Fitting a minibinder to an open strand edge on a Paraburkholderia transporter

The edge of a beta sheet poses two chemical problems at once. Its backbone offers hydrogen bonds that require precise alignment, while the side chains beside it form an uneven surface that a partner has to accommodate. At this site on a transporter from Paraburkholderia, that surface mixes isoleucines, leucines and valines with charged and polar groups, spread over strands, loops and a short helix.

The target sequence, which may be one domain of the protein: MDTPTPRIRNQFHGRIVGIIRGEAHSEVDVSTAAGIFTSVIETRILDQLGLDAGAMVIAIVKSADVRLAMP

The starting minibinder, 89 residues long: SLSADVLYLLPLDTGNLYAIQYLEFGDVDIFIGIKWDPKTDEAKIYIYLPSDDPNVSFDEAKEVAEEIAESILEEMKTDPDIQEIIKNV

Every structure here is modeled, and every verdict on binding is a prediction drawn from those models, with nothing measured. A script chooses the replacements, and each mutant is built on and compared with the best design so far, called the template. Replacements are always in the binder.

The first mutant changes glutamate 75 to histidine and glutamate 84 to lysine. Glu75, in the binder's first helix, only grazes target Lys62, and Glu84, in the second helix, has no regular partner. According to the prediction, this mutant binds worse than the template. The model cannot place it reliably, and such sparse original contacts do not explain the loss.

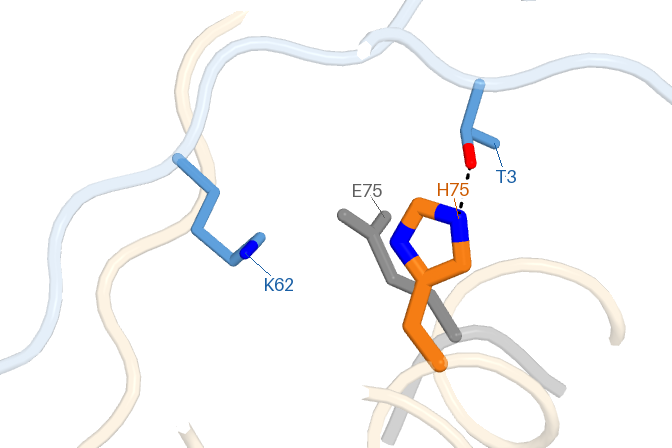
Glutamate 75 to histidine near target Thr3 and Lys62, with the old side chain in gray, the new one in orange and target residues in blue. The close-ups each come from a single predicted structure, whose polar contacts are dashed; the text follows the consensus of the predictions, so the two can differ.

The next replacement is glutamate 75 to aspartate, shortening the side chain that grazes target Lys62. The change leaves predicted affinity about the same, and the template stays. Asp75 makes no lasting contact, while binder Leu9 picks up target Leu51. The original touch probably contributes little.

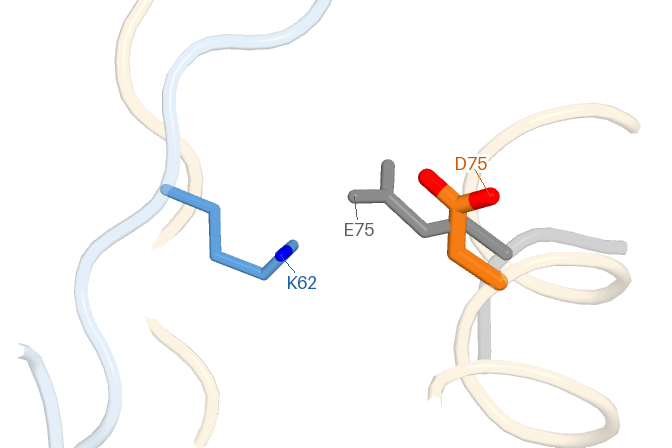
Glutamate 75 to aspartate, with target Lys62.

Tyrosine 8 to glutamate comes together with glycine 33 to tryptophan. Tyr8, in the binder's first strand, pairs its backbone with target Ile60 and rests against Ile60 and Lys62. Gly33, in the third strand, brushes target Ile45 and Leu49. Applied to the template, the pair is predicted to disfavor binding strongly. No dependable pose emerges. Either a charge beside the target's isoleucine or a bulky ring in glycine's small space could be responsible.

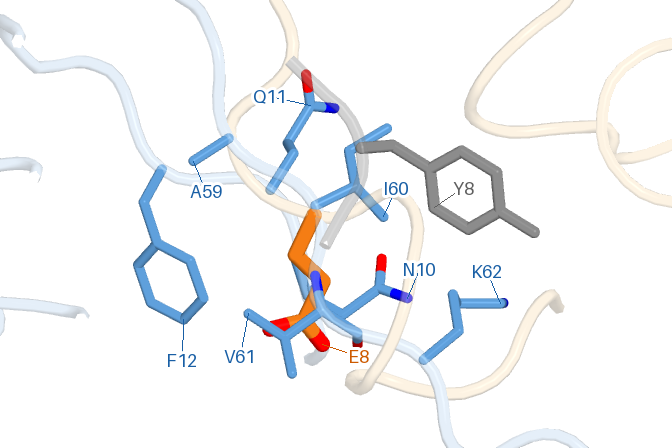
Tyrosine 8 to glutamate, laid onto the template's pose, with target residues including Gln11, Ile60 and Lys62.

Phenylalanine 25 to isoleucine alters a second-strand residue with no consistent target contact. Computationally, this mutant binds comparably to the template and is set aside. Ile25 just reaches target Leu68, apparently too lightly to matter.

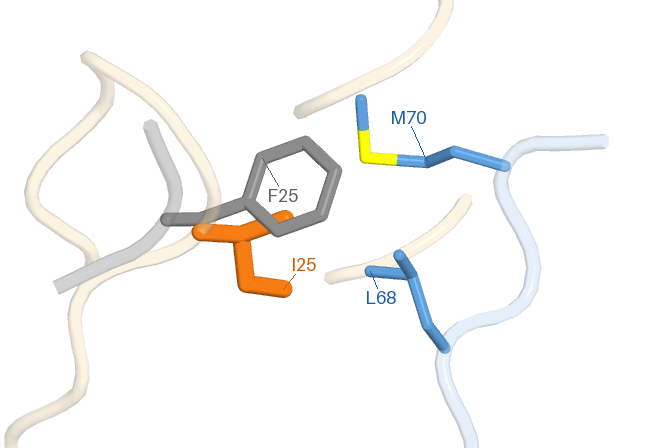
Phenylalanine 25 to isoleucine, with target Leu68 and Met70.

Leucine 2 to tyrosine changes the binder's opening loop, where the leucine leans on target Leu68. The prediction has it binding much as the template does, and the template stands. Tyr2 finds no stable partner, which suggests that the leucine's contact is dispensable.

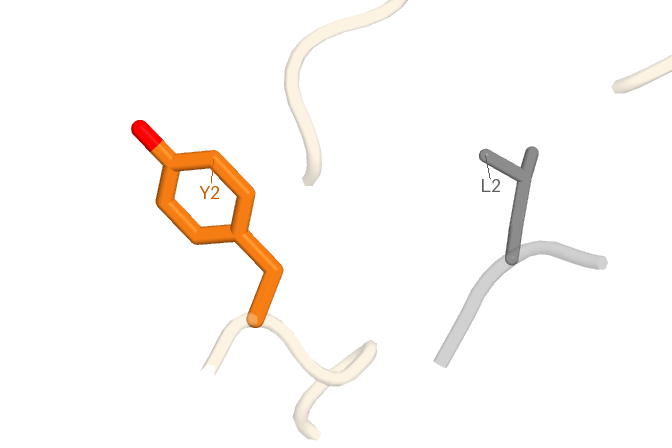
Leucine 2 to tyrosine, with the old binder laid onto the new pose.

Another mutant combines tyrosine 18 to methionine with phenylalanine 31 to tryptophan. Tyr18, in the second strand, lies against target Leu49 and Leu51. Phe31, in the third, covers target His25, Val40, Ile41 and Glu42. Together the changes greatly increase predicted affinity, and this mutant becomes the template.

Met18 keeps both target leucines, and Trp31 sits on Ile41 and Glu42. Binder Lys35 gains a hydrogen bond to the backbone of target Leu49, while binder Val6 loses its backbone bond to target Lys62 and binder Tyr46 leaves target Ile45. A broader ring and a flexible methionine may fit the nonpolar surface more closely, though this mutant cannot separate their effects.

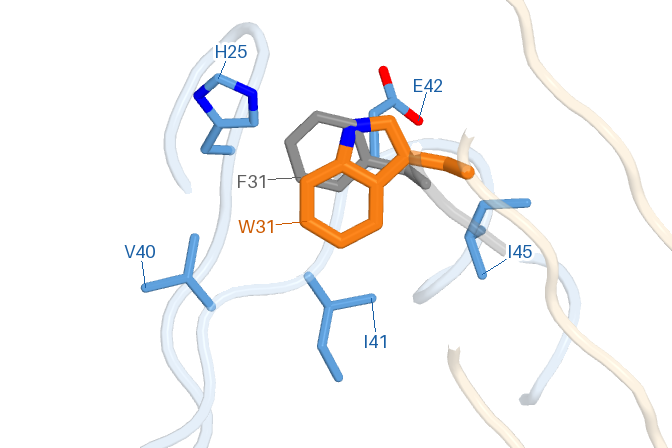
Phenylalanine 31 to tryptophan, with target His25, Val40, Ile41, Glu42 and Ile45.

Leucine 10 to glutamate and leucine 12 to arginine change the first strand and the loop after it. The leucines form backbone hydrogen bonds with target Ile58 and Met56 respectively, and between them cover both residues. In the model, these replacements strongly disfavor binding, and they are dropped. The mutant has no reliable pose. A likely reason is that charged groups would have to shed water to lie on this greasy patch, with little in return.

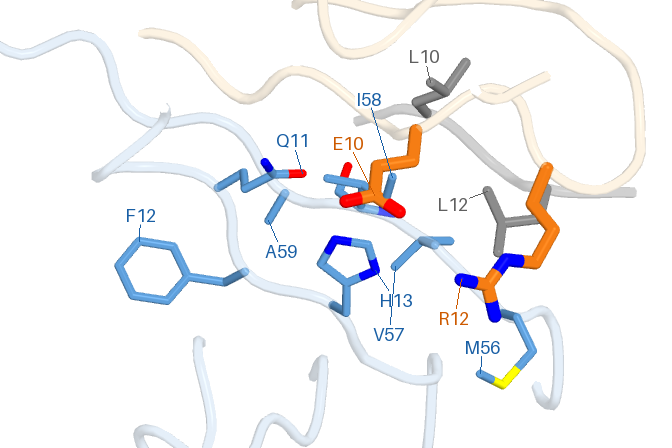
Leucine 10 to glutamate and leucine 12 to arginine, laid onto the template's pose, with target residues including Met56, Val57 and Ile58.

Serine 3 to tyrosine enlarges an opening-loop residue that has no settled contact. The computed binding is comparable to that of the template, which stays. Tyr3 also finds no partner, so its ring presumably remains in water.

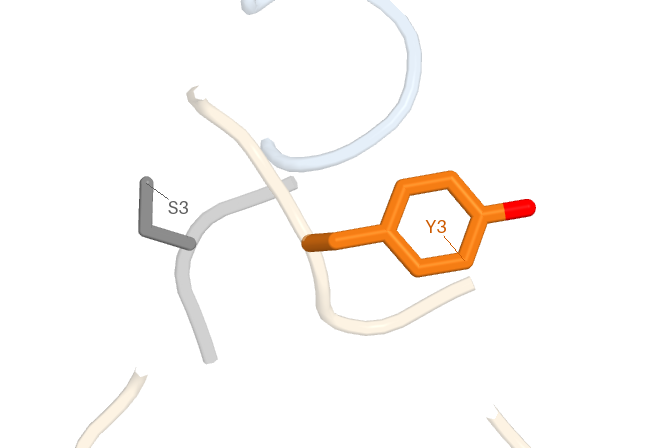
Serine 3 to tyrosine, with the old binder laid onto the new pose.

Tyrosine 48 to alanine removes a fourth-strand ring that lies against target Glu42 and Arg44 and hydrogen bonds to the arginine. According to the prediction, the mutant binds better than the template, and it takes over that role. Ala48 touches target Glu42 and Ile45, and the backbone of binder Leu49 now hydrogen bonds to target Arg44. The smaller side chain may let the strand settle against the target's helix. A residue can make respectable contacts and still be bulkier than its position favors.

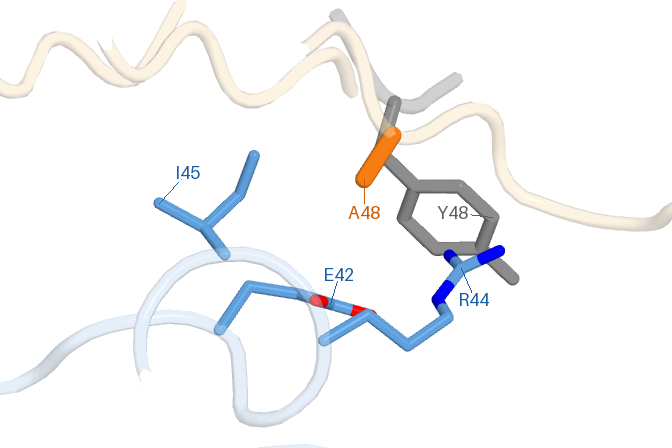
Tyrosine 48 to alanine, with target Glu42, Arg44 and Ile45.

Leucine 10 to tyrosine is paired with proline 50 to glutamate. Leu10 meets target Ile58 through both backbone bonding and packing, while Pro50, in the fourth strand, has no regular contact. The changes make no real difference to predicted affinity, and the template is kept.

Tyr10 preserves both interactions. Glu50 touches and hydrogen bonds to target His25, but sits near the like charge of target Glu42. The binder shifts, regaining Val6's backbone bond to target Lys62 and losing the one from its Leu49 to target Arg44. Gains and costs may cancel.

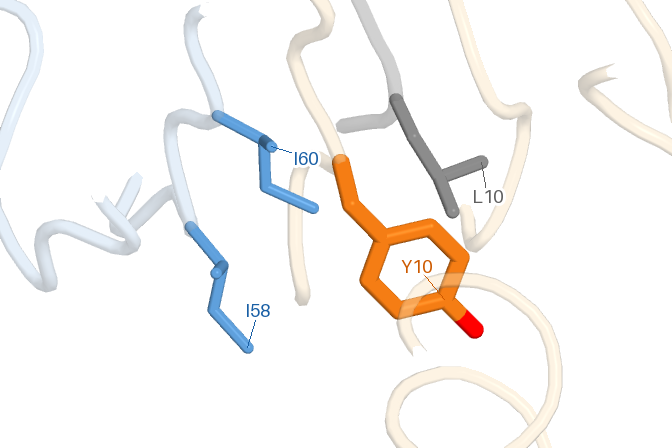
Leucine 10 to tyrosine, with target Ile58 and Ile60.

The next mutant carries alanine 4 to leucine, isoleucine 47 to phenylalanine and aspartate 79 to lysine. Ala4, in the opening loop, skims target Asp65, and Ile47, in the fourth strand, skims target Ile45. Asp79, between the helices, forms a salt bridge with target Lys62. Applied to the template, the set is expected to disfavor binding heavily. Phe47 still only skims Ile45, and neither Leu4 nor Lys79 holds a contact. Reversing the charge opposite Lys62 is a plausible cause, but the added bulk elsewhere could contribute.

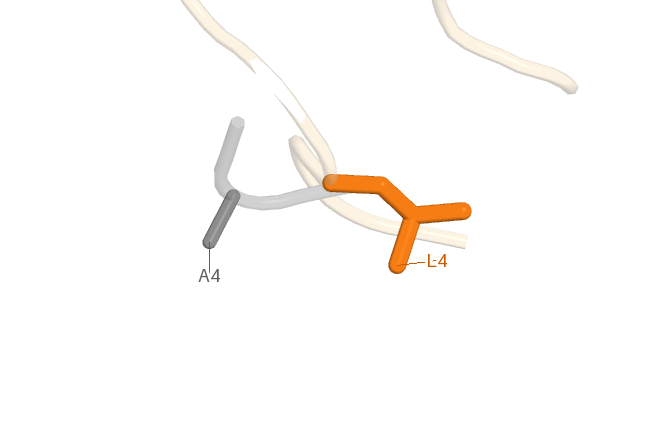
Alanine 4 to leucine, with no target residue close enough to draw.

Glutamate 84 to arginine reverses a charge on the second helix, which in the current template forms a salt bridge with target Arg7. Computationally, the mutant binds about as well as the template and is not adopted. Arg84 loses the bridge and gains nothing. Ion pairs exposed to water are often worth little, and this may be one.

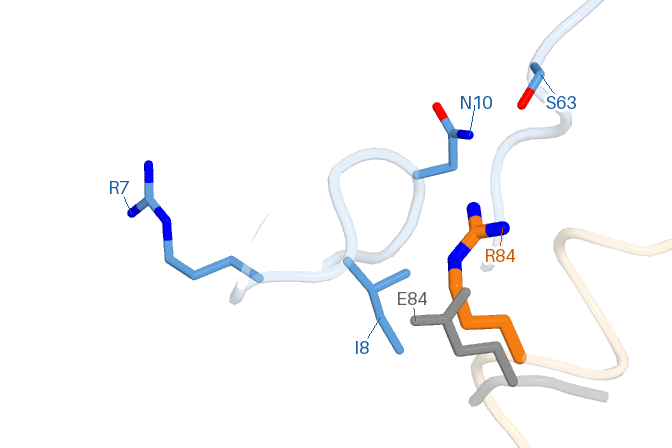
Glutamate 84 to arginine, with target Arg7, Ile8, Asn10 and Ser63.

Isoleucine 32 to phenylalanine, lysine 35 to methionine and leucine 49 to glutamine alter the third and fourth strands. Ile32 lightly touches target Ile45, Lys35 hydrogen bonds to the backbone of target Leu49, and the binder's own Leu49 bonds through its backbone to target Arg44. The mutant is predicted to bind far worse than the template.

Phe32 and Gln49 keep the old contacts, and Met35 trades its hydrogen bond for packing on the same leucine. Further away, binder Leu9 and Pro11 lose target Leu51 and Val57. The binder's sheet may sit less snugly, but no single replacement can be blamed.

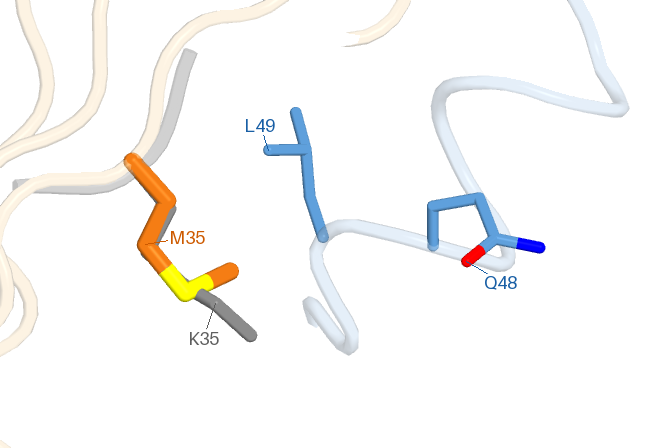
Lysine 35 to methionine, with target Gln48 and Leu49.

Serine 3 to tyrosine returns alongside leucine 12 to glutamate. Ser3 has no steady partner, while Leu12 pairs its backbone with target Met56 and covers Met56 and Ile58. The changes sharply decrease predicted affinity and are discarded. In a shifted pose, Tyr3 gains a backbone bond with target Arg67, and Glu12 holds on to Met56 but loses Ile58. Since Tyr3 alone is neutral on an earlier template, the likelier cause is the charge that Glu12 brings to a nonpolar patch.

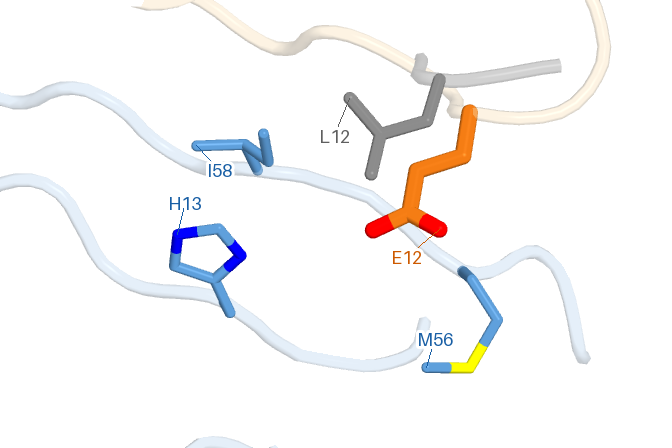
Leucine 12 to glutamate, with target His13, Met56 and Ile58.

Tryptophan 31 to phenylalanine restores the starting residue. In the current template, the tryptophan spans target His25, Val40, Ile41 and Glu42. The reversal disfavors binding in the model, so tryptophan stays. Phe31 misses Val40 and the pose moves. Binder Tyr46 takes over target Ile45 from binder Ala48, and the backbone bond from binder Leu49 to target Arg44 disappears. This single replacement shows that the prediction favors tryptophan in its own right, probably for its broader face.

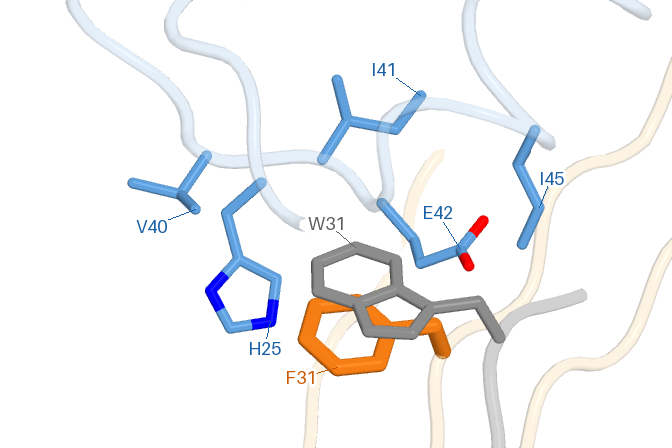
Tryptophan 31 to phenylalanine, with target His25, Val40, Ile41, Glu42 and Ile45.

Glutamate 75 to glycine removes a side chain that now forms a salt bridge with target Lys62. Computed binding is on a par with the template, which is retained. Gly75 has no lasting contact. The bridge seems expendable, perhaps because binder Asp79 pairs with the same lysine.

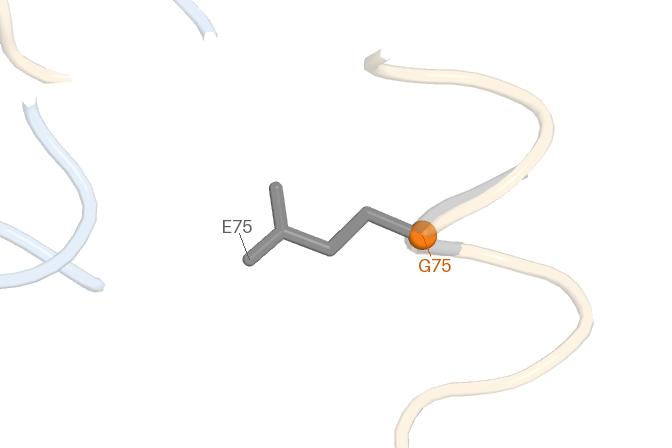
Glutamate 75 to glycine, with the old binder laid onto the new pose.

Proline 11 to methionine, tryptophan 31 to asparagine and isoleucine 82 to valine come together. Pro11, in the first strand, rests on target Val57. Trp31 covers the patch around target Ile41, and Ile82, in the second helix, grazes target Ile60 and Lys62. According to the prediction, this mutant binds worse than the template.

Met11 adds target Leu51, and Val82 settles on Ile60. Asn31 reaches target Ile45 and bonds to the backbone of target Glu42, but gives up His25 and Val40. The binder shifts, and its Lys35 loses its hydrogen bond. Losing the large ring may outweigh the gains, which would agree with the phenylalanine result.

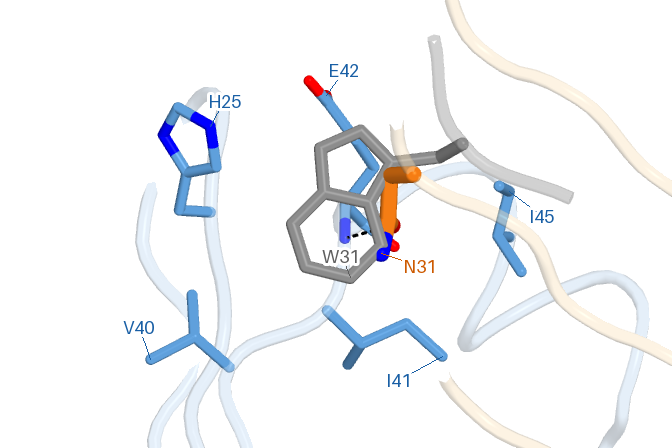
Tryptophan 31 to asparagine, with target His25, Val40, Ile41, Glu42 and Ile45.

Proline 11 to leucine is combined with proline 50 to glutamate and serine 71 to glutamate. Pro11 rests on target Val57, while Pro50 and the first helix's Ser71 have no regular contact. The changes increase predicted affinity, and all are carried forward.

Leu11 reaches target Leu51 as well as Val57. Glu50 again bonds to target His25 near Glu42, and Glu71 finds no partner. Binder Leu12 and Tyr46 gain target Val57 and Ile45 respectively, while hydrogen bonds to target Leu49 and Arg44 are lost. Fuller nonpolar packing around Leu11 is a reasonable explanation, though no mutant isolates it.

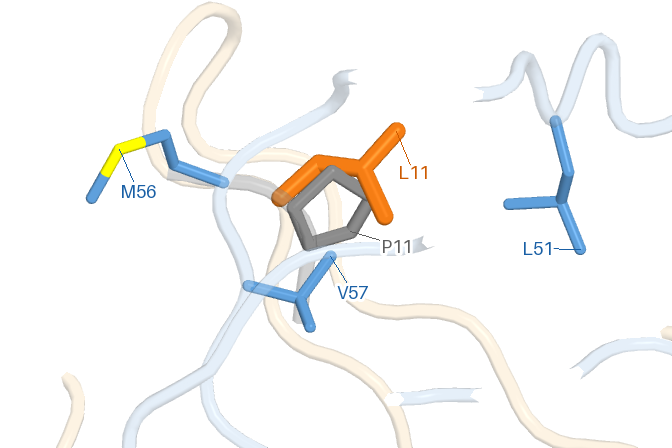
Proline 11 to leucine, with target Leu51, Met56 and Val57.

This is the best design overall, with a confidently modeled interface and far better predicted binding than the start. It carries Leu11, Met18, Trp31, Ala48, Glu50 and Glu71.

Its sequence: SLSADVLYLLLLDTGNLMAIQYLEFGDVDIWIGIKWDPKTDEAKIYIALESDDPNVSFDEAKEVAEEIAEEILEEMKTDPDIQEIIKNV

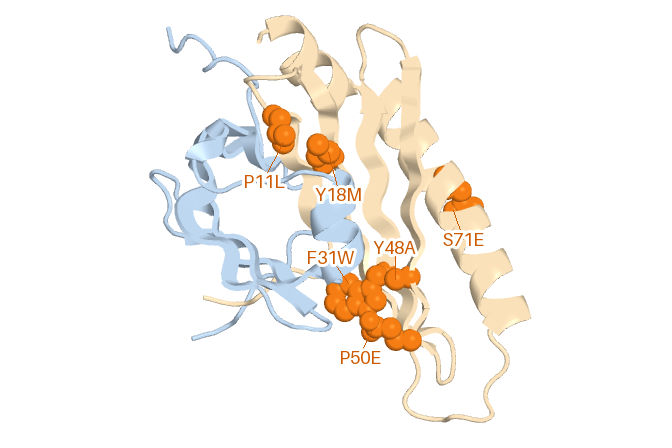
The final complex, with the target in pale blue, the binder in pale orange and side chains that differ from the start as orange spheres.

For this target, the predictions favor a binder strand whose residues 8, 10 and 12 pair backbones with target Ile60, Ile58 and Met56. That stretch suits nonpolar or aromatic side chains, here Tyr8 followed by leucines at 9 through 12, with tyrosine apparently tolerated at 10. Every mutant that puts a charge at 8, 10 or 12 has far worse predicted binding, though each carries more than one replacement.

Across the binder's sheet, the clearest preferences are a broad tryptophan at 31, over the patch around target Ile41, and a small alanine at 48, beside target Glu42. Binder Met18, Ile20 and Tyr46 supply nonpolar cover around target Leu49, and binder Ile85 covers target Ile58 and Ile60. At the polar rim, binder Glu50 pairs with target His25, Lys35 with the backbone of target Gln48, and Asp79 with target Lys62. Keeping Lys35 and Asp79 is prudent, although the evidence comes only from combined replacements. Single replacements at binder positions 2, 3, 25, 75 and 84 change little. Above all, the models favor keeping charge off the pairing strand and keeping the large ring at 31.